# Side-chain substitutions in a minibinder against phosphoribosylglycinamide formyltransferase

This site on *Dictyostelium discoideum* phosphoribosylglycinamide formyltransferase posed a mixed chemical problem. Flexible, positively charged side chains lay beside hydrophobic ones and stretches of exposed backbone, so a binder had to cover nonpolar surface without stranding polar groups. All structures and binding effects described here were predicted by computation, not measured.

Target sequence: MTFNICVLISGNGTNLQAIIDAIESKYLNVCIKVVISNKETAYGLERAKKASIETRVFSLQKYLKQDPINNTRSTYGLELAKIIREYSSIDLIVLAGWMIILPATFLKEFTDNKPTIDIINLHPALPGQYPGAHAIERAFNDFKENKIKHSGIMIHKVIEEVDAGEVILTKEIPILPTDTLESLEERFHQQEHKSLVESIKLLSTK

Starting binder, 79 residues: MDFNLKNFNEEDFEEFLQYIQDAAESGDRDKLQELFDELEDAMDGYFDHVQPELTEEDADAIEQRFNQLYGLLVELLSQ

Modelled complex:
Amino acid sequence: MTFNICVLISGNGTNLQAIIDAIESKYLNVCIKVVISNKETAYGLERAKKASIETRVFSLQKYLKQDPINNTRSTYGLELAKIIREYSSIDLIVLAGWMIILPATFLKEFTDNKPTIDIINLHPALPGQYPGAHAIERAFNDFKENKIKHSGIMIHKVIEEVDAGEVILTKEIPILPTDTLESLEERFHQQEHKSLVESIKLLSTK
Amino acid sequence: MDFNLKNFNEEDFEEFLQYIQDAAESGDRDKLQELFDELEDAMDGYFDHVQPELTEEDADAIEQRFNQLYGLLVELLSQ
């Protein structure tokens, strides 16, 4: 039985590529049923196409412009959920650089209606630290002020309450006195790819 | 026009709406087009850089204001 996933992207898709590579190497026994992007220009779409994975584009901005009177973020969430439900047997939704706040209407579809589907996200901080934007930079600045010695990343389930979902995996990431913001970000990005793949492996084998 | 994308509040909305109304009243279609282009640039910047950092409630409020202005300008420019 194959574990089926839907991957949501907005950009370059390096996390998506890491998942594709892990599938091709047989490290992951999963199938990507569809990659959905909110941007037509996202390079991650090309990565999916090269791997013969179905792609869909559904832009919030374009959706809102199509009917400014009636279309909202809330109705976008309902339509995005309907797109995902077109694919049978999705076991997991993976946010892999998805840059659109998912509205409650989207989240409720997968928690309140059967079959339920977990949604996972990567946040570049340890649980309880640096919520919201610029978490890596905020940790870097705190390190320079001697407030911390390391930071990390977490993979967690997405629920309506921000940052309240079940933690699937954490990875501590050291900050070095010789780091620039750029070198720290690169260290984070490398661990993000690995941690996301590992989280999918964990979930797909249970 | 300078948009405060993080705080595009009711005052900002009313000010921009006044510019649209003045241009429409004077028949200045070049100005209407300039306002439309500025709104589109602001919306692009908002979705790319601001929206991900907001709560759903704050994002909804800002997007409703953008939608009202966008819909109005599209209607005026199509005449």

The binder met the target with its second and third helices. Each round modified the parent, meaning the best design so far, and was compared with it.

## Round 1: p.Gln64Lys

With p.Gln64Lys in helix 3, predicted affinity stayed about level, and the parent was kept. Neither side chain touched the target steadily. Binder Asn67 lost its hydrogen bond to the backbone of target Asn71, and binder Tyr70 left target Pro68, apparently at little cost.

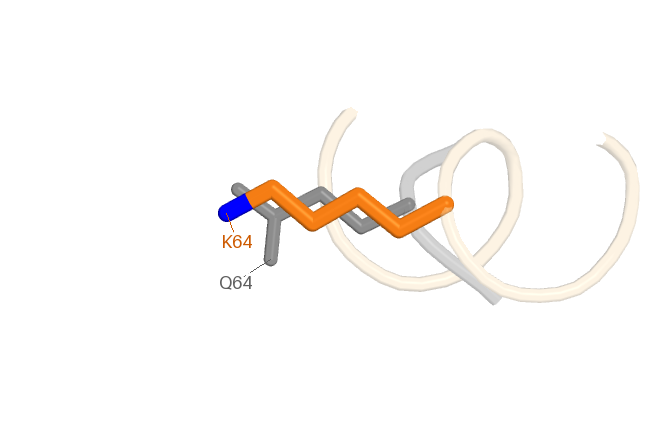
The p.Gln64Lys site, old side chain gray and new orange, with no target residues (blue in other close-ups) near enough to draw. Each close-up shows one of several predicted models, with close polar atoms joined by dashes; the text goes by what most predictions agree on, which may be fewer bonds.

## Round 2: p.Gln51Glu

Computed binding went down with p.Gln51Glu in helix 2, which was dropped. Glutamine had hydrogen-bonded to target Arg73 and the backbone of Met99 and Ile101, while lying against Arg73, Ile100 and Ile101. Glutamate held no lasting contact, and the pose shifted. Its charge might have suited arginine, but a carboxylate lacks the amide's hydrogen-bond donor, which probably mattered here.

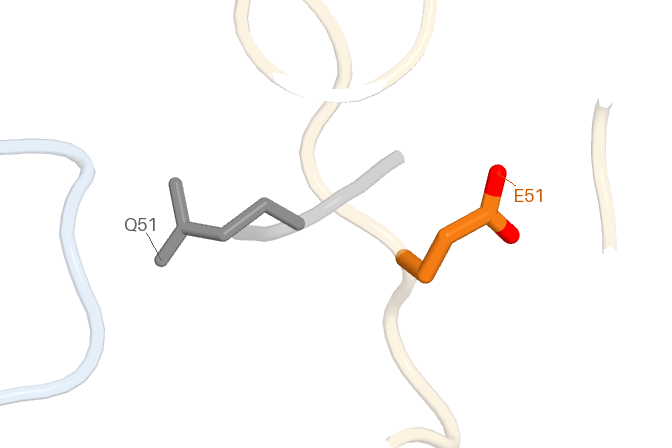
The p.Gln51Glu site, with the old binder laid onto the new pose and no target residue nearby.

## Round 3: p.Asn67Tyr

The helix 3 substitution p.Asn67Tyr was predicted to be tolerated, without displacing the parent. Asparagine had hydrogen-bonded to the backbone of target Pro68 and Asn71; tyrosine instead bonded to the Gln61 backbone and covered Leu64 and Lys65. Binder Phe47 and Glu63 lost contact with target Leu64, perhaps offsetting the gain.

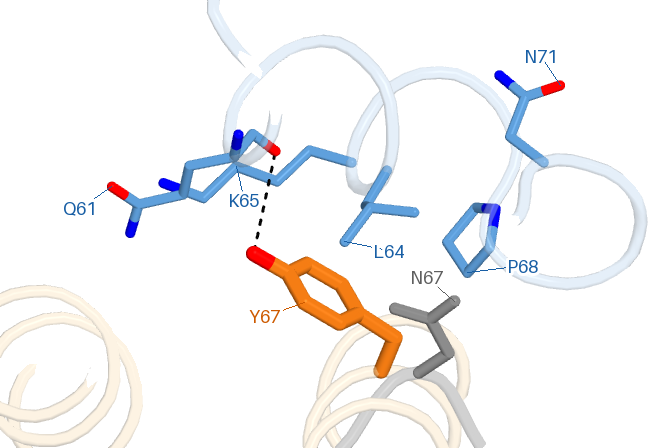
Substitution p.Asn67Tyr with target Gln61, Leu64, Lys65, Pro68 and Asn71.

## Round 4: p.Met43Thr

Predicted affinity fell sharply with p.Met43Thr in helix 2, so methionine stayed. It had rested against target Lys65, whereas the variant could not be placed reliably. Threonine is shorter and a poorer helix former, so the cause may have lain partly within the binder.

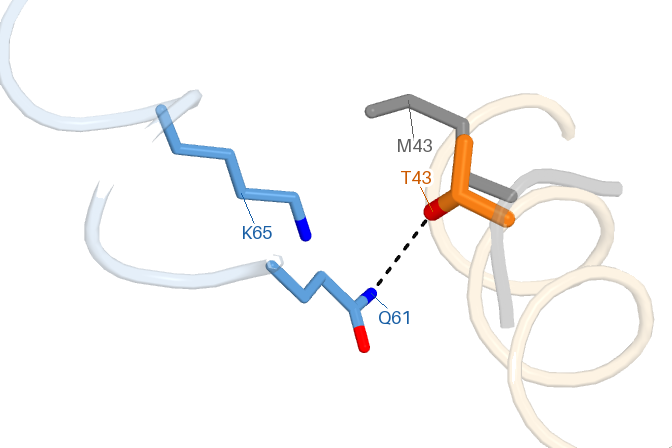
Substitution p.Met43Thr beside target Gln61 and Lys65.

## Round 5: p.Gln51Glu and p.Leu72Ala

Combining p.Gln51Glu with p.Leu72Ala was predicted to be severely damaging, and neither was kept. No dependable binding geometry emerged. Binder Leu72, in helix 3, had made no steady target contact, yet the pair fared worse than p.Gln51Glu alone. Trimming the leucine may have loosened the binder's own packing.

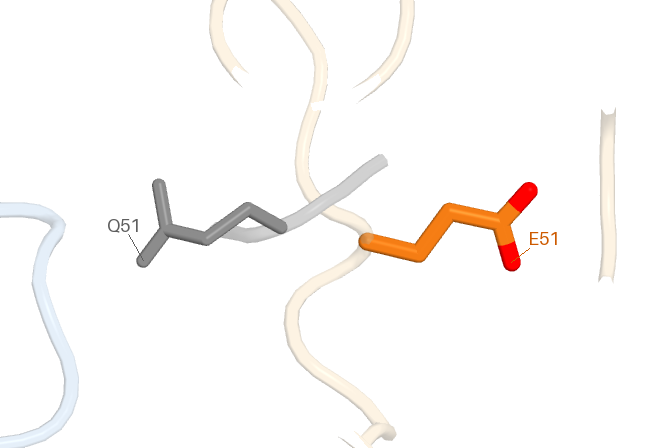
The p.Gln51Glu site, with the old binder superposed on the new pose and no target residue in range.

## Round 6: p.Tyr70Arg

Computed binding went down steeply with p.Tyr70Arg in helix 3, and the parent stood. The ring had lain against target Lys65 and Pro68; with arginine, the binder's placement became uncertain. Losing a flat packing surface and adding positive charge near a lysine could both have contributed.

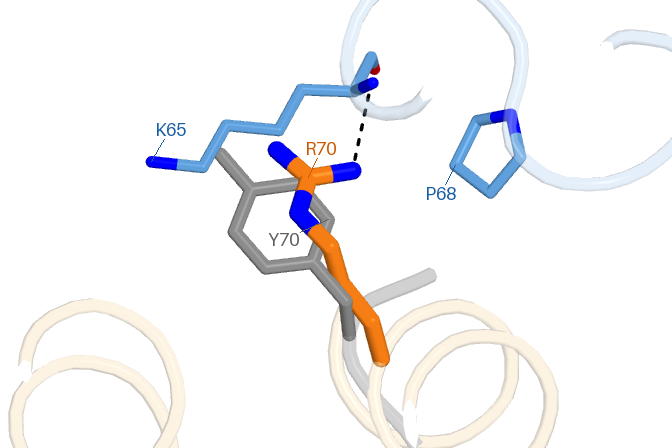
Substitution p.Tyr70Arg beside target Lys65 and Pro68.

## Round 7: p.Leu54Met

The loop substitution p.Leu54Met left predicted affinity essentially unchanged and was not adopted. Both hydrophobic side chains only grazed target Ile101. New contacts from binder Asp60 to target Arg73 and from binder Asn67 to target Leu64 brought no evident benefit.

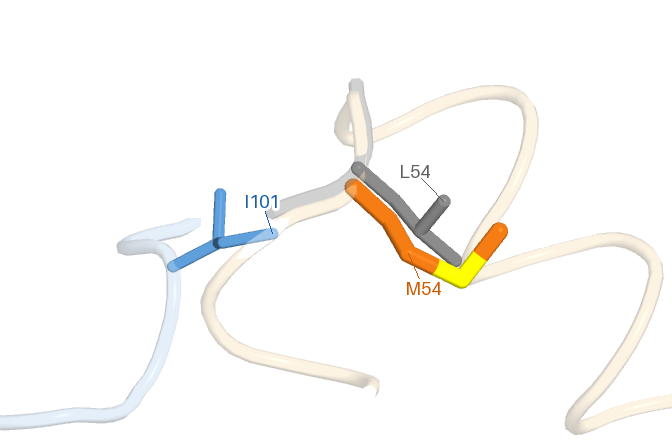
Substitution p.Leu54Met near target Ile101.

## Round 8: p.Glu40Asp

Predicted affinity rose with p.Glu40Asp in helix 2, and this design became the parent. Both acids formed a salt bridge with target Lys65, so the contacts did not explain the gain. Aspartate, one methylene shorter, may have given up less flexibility to form the same pair.

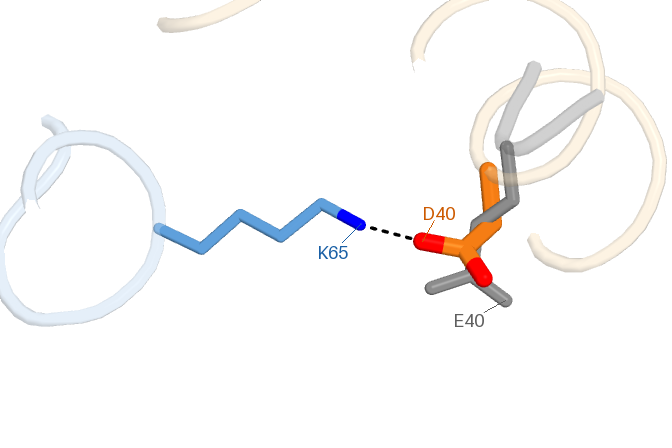
Substitution p.Glu40Asp with target Lys65.

## Round 9: p.Glu56Thr

In helix 3, p.Glu56Thr was predicted to be strongly damaging and was discarded. Glutamate had lain along target Pro103 and hydrogen-bonded to the Ala104 backbone. Threonine, probably too short to do either, merely brushed target Ile101. Farther along the helix, binder Asn67 also lost its hydrogen bonds to the target backbone.

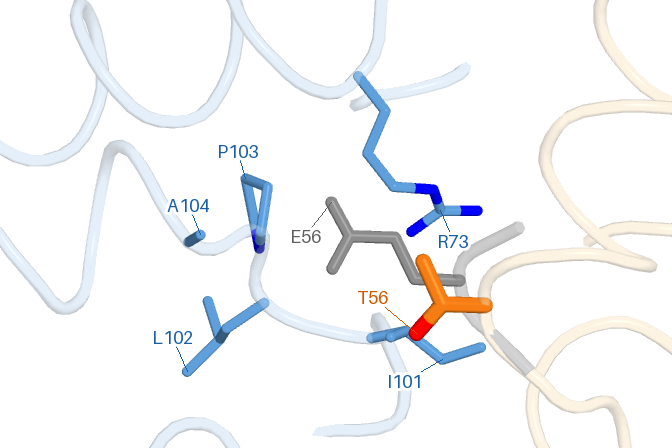
Substitution p.Glu56Thr with target Arg73 and Ile101 through Ala104.

## Round 10: p.Met43Gln and p.Glu56Phe

Together, p.Met43Gln and p.Glu56Phe sent computed binding far down, and both were rejected. The pair put a polar amide where methionine had met target Lys65, and removed the carboxylate bonded to target Ala104. The complex could not be modelled with confidence, and neither substitution could be singled out.

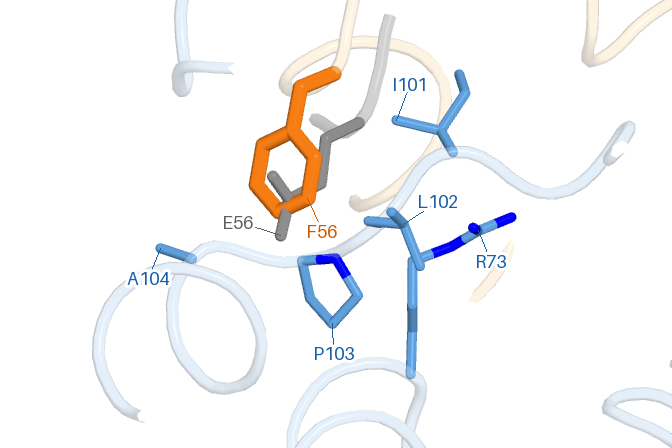
Substitution p.Glu56Phe with target Arg73 and Ile101 through Ala104.

## Round 11: p.Phe47Asn

With p.Phe47Asn in helix 2, predicted affinity fell heavily, and phenylalanine was retained. Its ring had covered target Leu60, Gln61 and Leu64. The variant found no convincing pose, plausibly because a small polar amide could not shield those leucines.

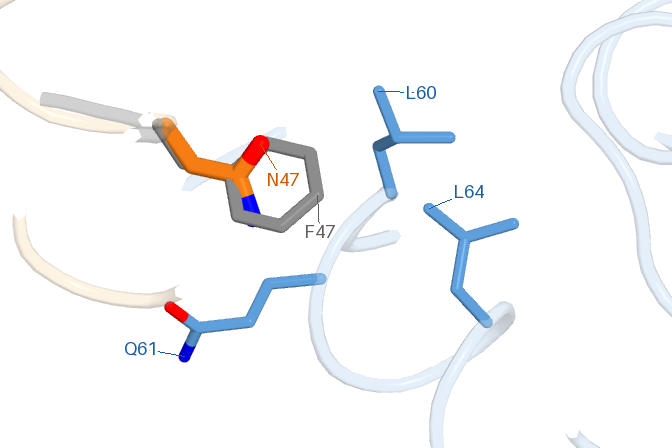
Substitution p.Phe47Asn facing target Leu60, Gln61 and Leu64.

## Round 12: p.Asp44Thr

The helix 2 substitution p.Asp44Thr was predicted to be very damaging and was set aside. Threonine preserved aspartate's hydrogen bond to target Gln61. However, binder Gln51 lost its packing against target Arg73 and Ile101 and its bond to the Ile101 backbone. The branched side chain may have disturbed how the helix sat.

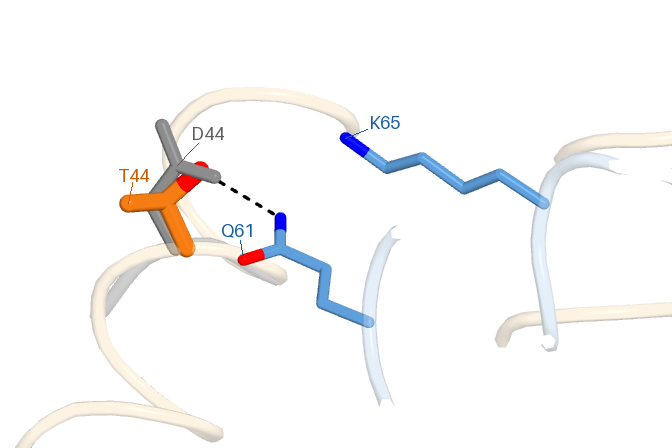
Substitution p.Asp44Thr beside target Gln61 and Lys65.

## Round 13: p.Glu56Ile

Computed binding went down with p.Glu56Ile, leaving the parent in place. Isoleucine kept contact with target Pro103 and added Arg73 and Ile101, but could not hydrogen-bond to Ala104. The loss was smaller than with threonine, suggesting that packing partly compensated for the missing bond.

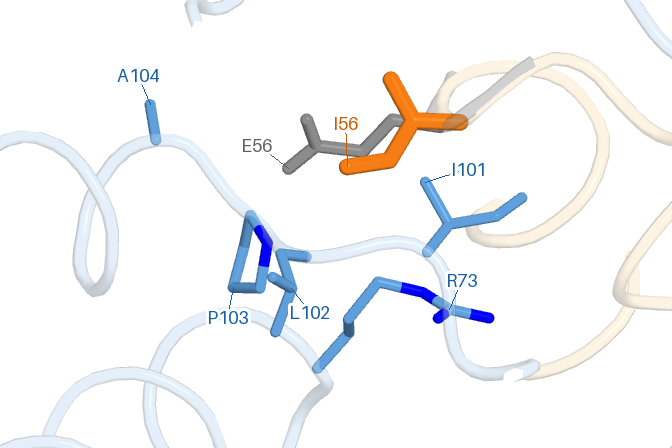
Substitution p.Glu56Ile with target Arg73 and Ile101 through Ala104.

## Round 14: p.Asp48Glu

In helix 2, p.Asp48Glu was predicted to be tolerated but was not carried forward. Either acid formed a salt bridge with target Lys39, whose flexible side chain presumably accommodated the extra length.

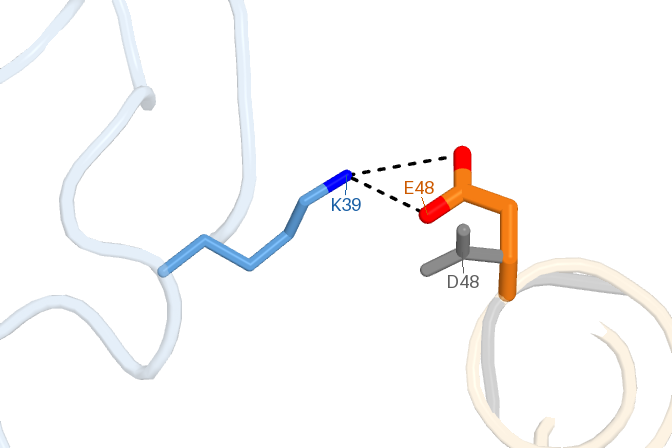
Substitution p.Asp48Glu with target Lys39.

## Round 15: p.Asn67Met

The substitution p.Asn67Met was predicted to be advantageous and joined Asp40 in the parent. Methionine gave up asparagine's hydrogen bonds to the target backbone and spread across Leu64, Lys65 and Pro68. Unlike tyrosine, it left binder Phe47 and Glu63 against target Leu64, so a flexible nonpolar chain seemed the better fit. Binder Met43 lost its contact with target Lys65, suggesting that this contact was itself dispensable.

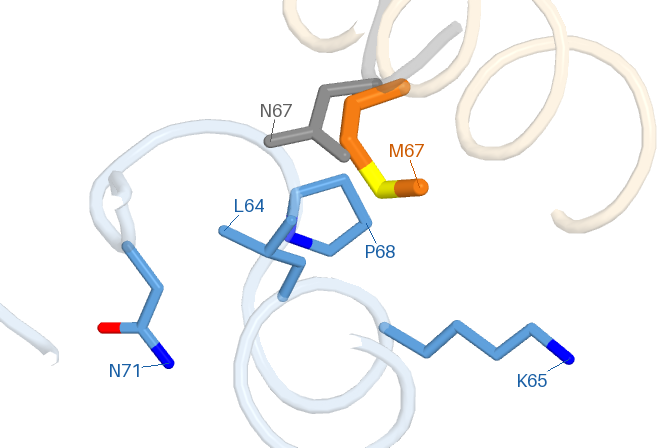
Substitution p.Asn67Met with target Leu64, Lys65, Pro68 and Asn71.

## Round 16: p.Glu57Ala and p.Glu63Asp

Predicted affinity rose slightly with p.Glu57Ala and p.Glu63Asp in helix 3, and both entered the parent. Position 57 had no persistent target contact before or after. Asp63, like glutamate, touched target Leu64 and formed a salt bridge with Arg73. The contacts did not reveal which change helped, or why.

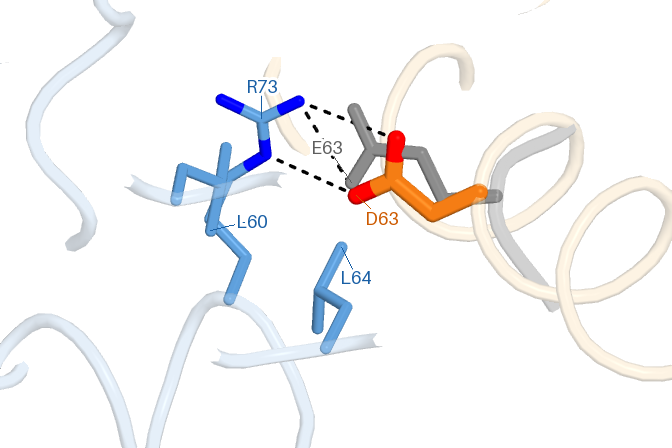
Substitution p.Glu63Asp with target Leu60, Leu64 and Arg73.

## Round 17: p.Glu53Phe

With p.Glu53Phe in helix 2, computed binding went down sharply, and glutamate stayed. It had touched target Ala133 and His134 and hydrogen-bonded to the histidine. The ring instead lay against Met99 and Ala133. Binder Gln51 lost its bond to the target Met99 backbone, and binder Asp44 its bond to target Gln61, suggesting that the added bulk displaced the helix.

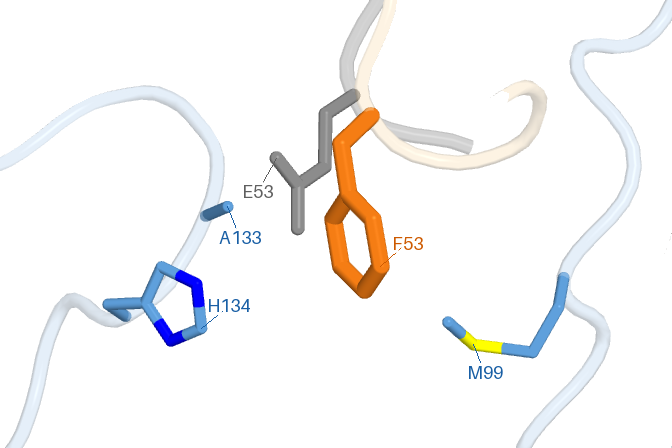
Substitution p.Glu53Phe with target Met99, Ala133 and His134.

## Round 18: p.Gln51Phe and p.Ala59Glu

The pair p.Gln51Phe and p.Ala59Glu was predicted to be highly damaging and was dropped. In helix 3, Glu59 formed a salt bridge with target Arg73, which alanine had only skimmed. Phe51 kept none of glutamine's contacts, and binder Pro52 and Glu53 lost contacts with target Met99, Ala133 and His134. Removing the amide was a plausible cause, although neither substitution was tested alone.

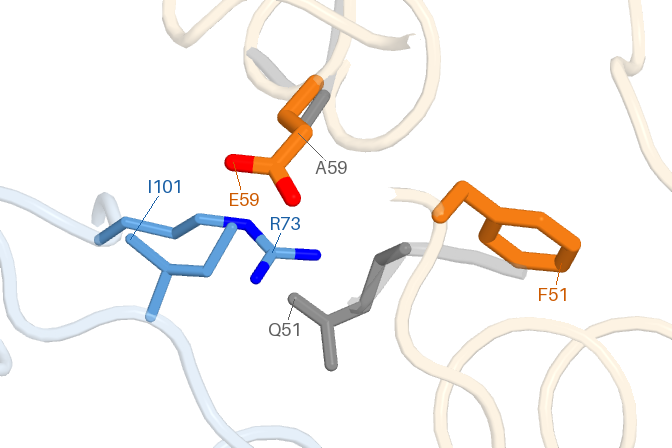
Substitutions p.Gln51Phe and p.Ala59Glu near target Arg73 and Ile101, with the old binder laid onto the new pose.

## Round 19: p.Glu53Asp and p.Asp63Glu

Predicted affinity barely moved with p.Glu53Asp and p.Asp63Glu, so the parent remained. Binder Asp53 still touched target Ala133 but no longer reached His134, while Glu63 kept the contacts with target Leu64 and Arg73. The histidine bond thus appeared nonessential, at least in this combination.

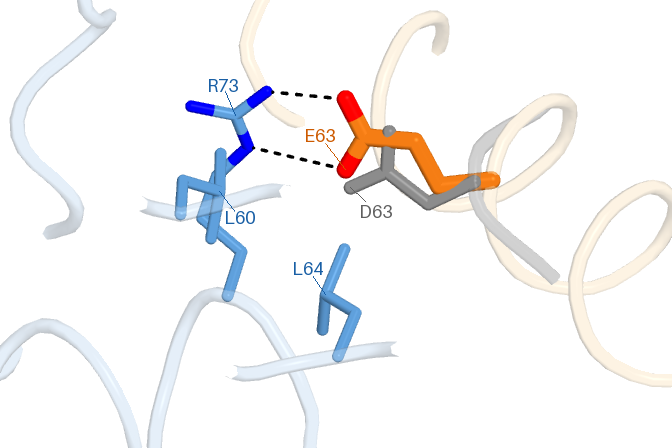
Substitution p.Asp63Glu with target Leu60, Leu64 and Arg73.

## Final design: p.Glu40Asp, p.Glu57Ala, p.Glu63Asp and p.Asn67Met

The best design came from round 16. Its predicted affinity was far above that of the starting binder, and its interface was modelled with confidence.

Final sequence: MDFNLKNFNEEDFEEFLQYIQDAAESGDRDKLQELFDELDDAMDGYFDHVQPELTEADADAIDQRFMQLYGLLVELLSQ

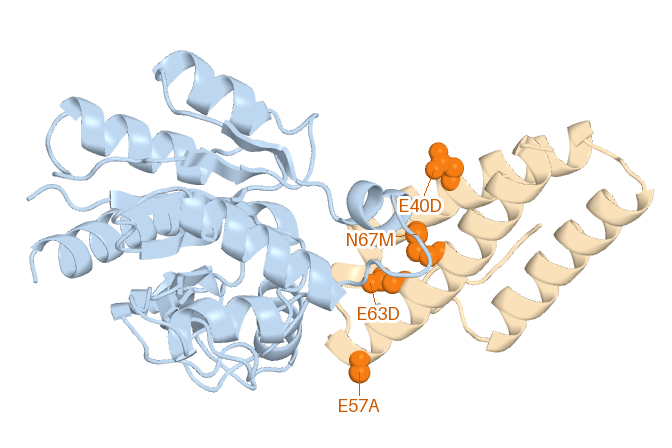
The final complex, target pale blue and binder pale orange, with side chains that differ from the start as orange spheres.

## What the target wanted from a binder

The predictions favored an interface built around binder Gln51, whose amide bonded to target Arg73 and the backbone of Met99 and Ile101. They also favored nonpolar cover from binder Phe47, Met67 and Tyr70 over target Leu60, Leu64, Lys65 and Pro68, with a flexible chain preferred at position 67.

Binder acids complemented the target's charges: Asp40 paired with Lys65, Asp48 with Lys39, and Asp60 and Asp63 with Arg73. The shorter acid was preferred at 40, while length seemed to matter little at 48, 53 and 63. Binder Asp44 suited target Gln61, and the long Glu56 reached the target Ala104 backbone.

The predictions argued against replacing binder Gln51 or Glu56, and against threonine at 43 or 44, a small polar residue at 47, a bulky ring at 53 and arginine at 70. New local contacts did not raise computed binding when the hydrogen bonds of Gln51 or Glu56 were lost in exchange.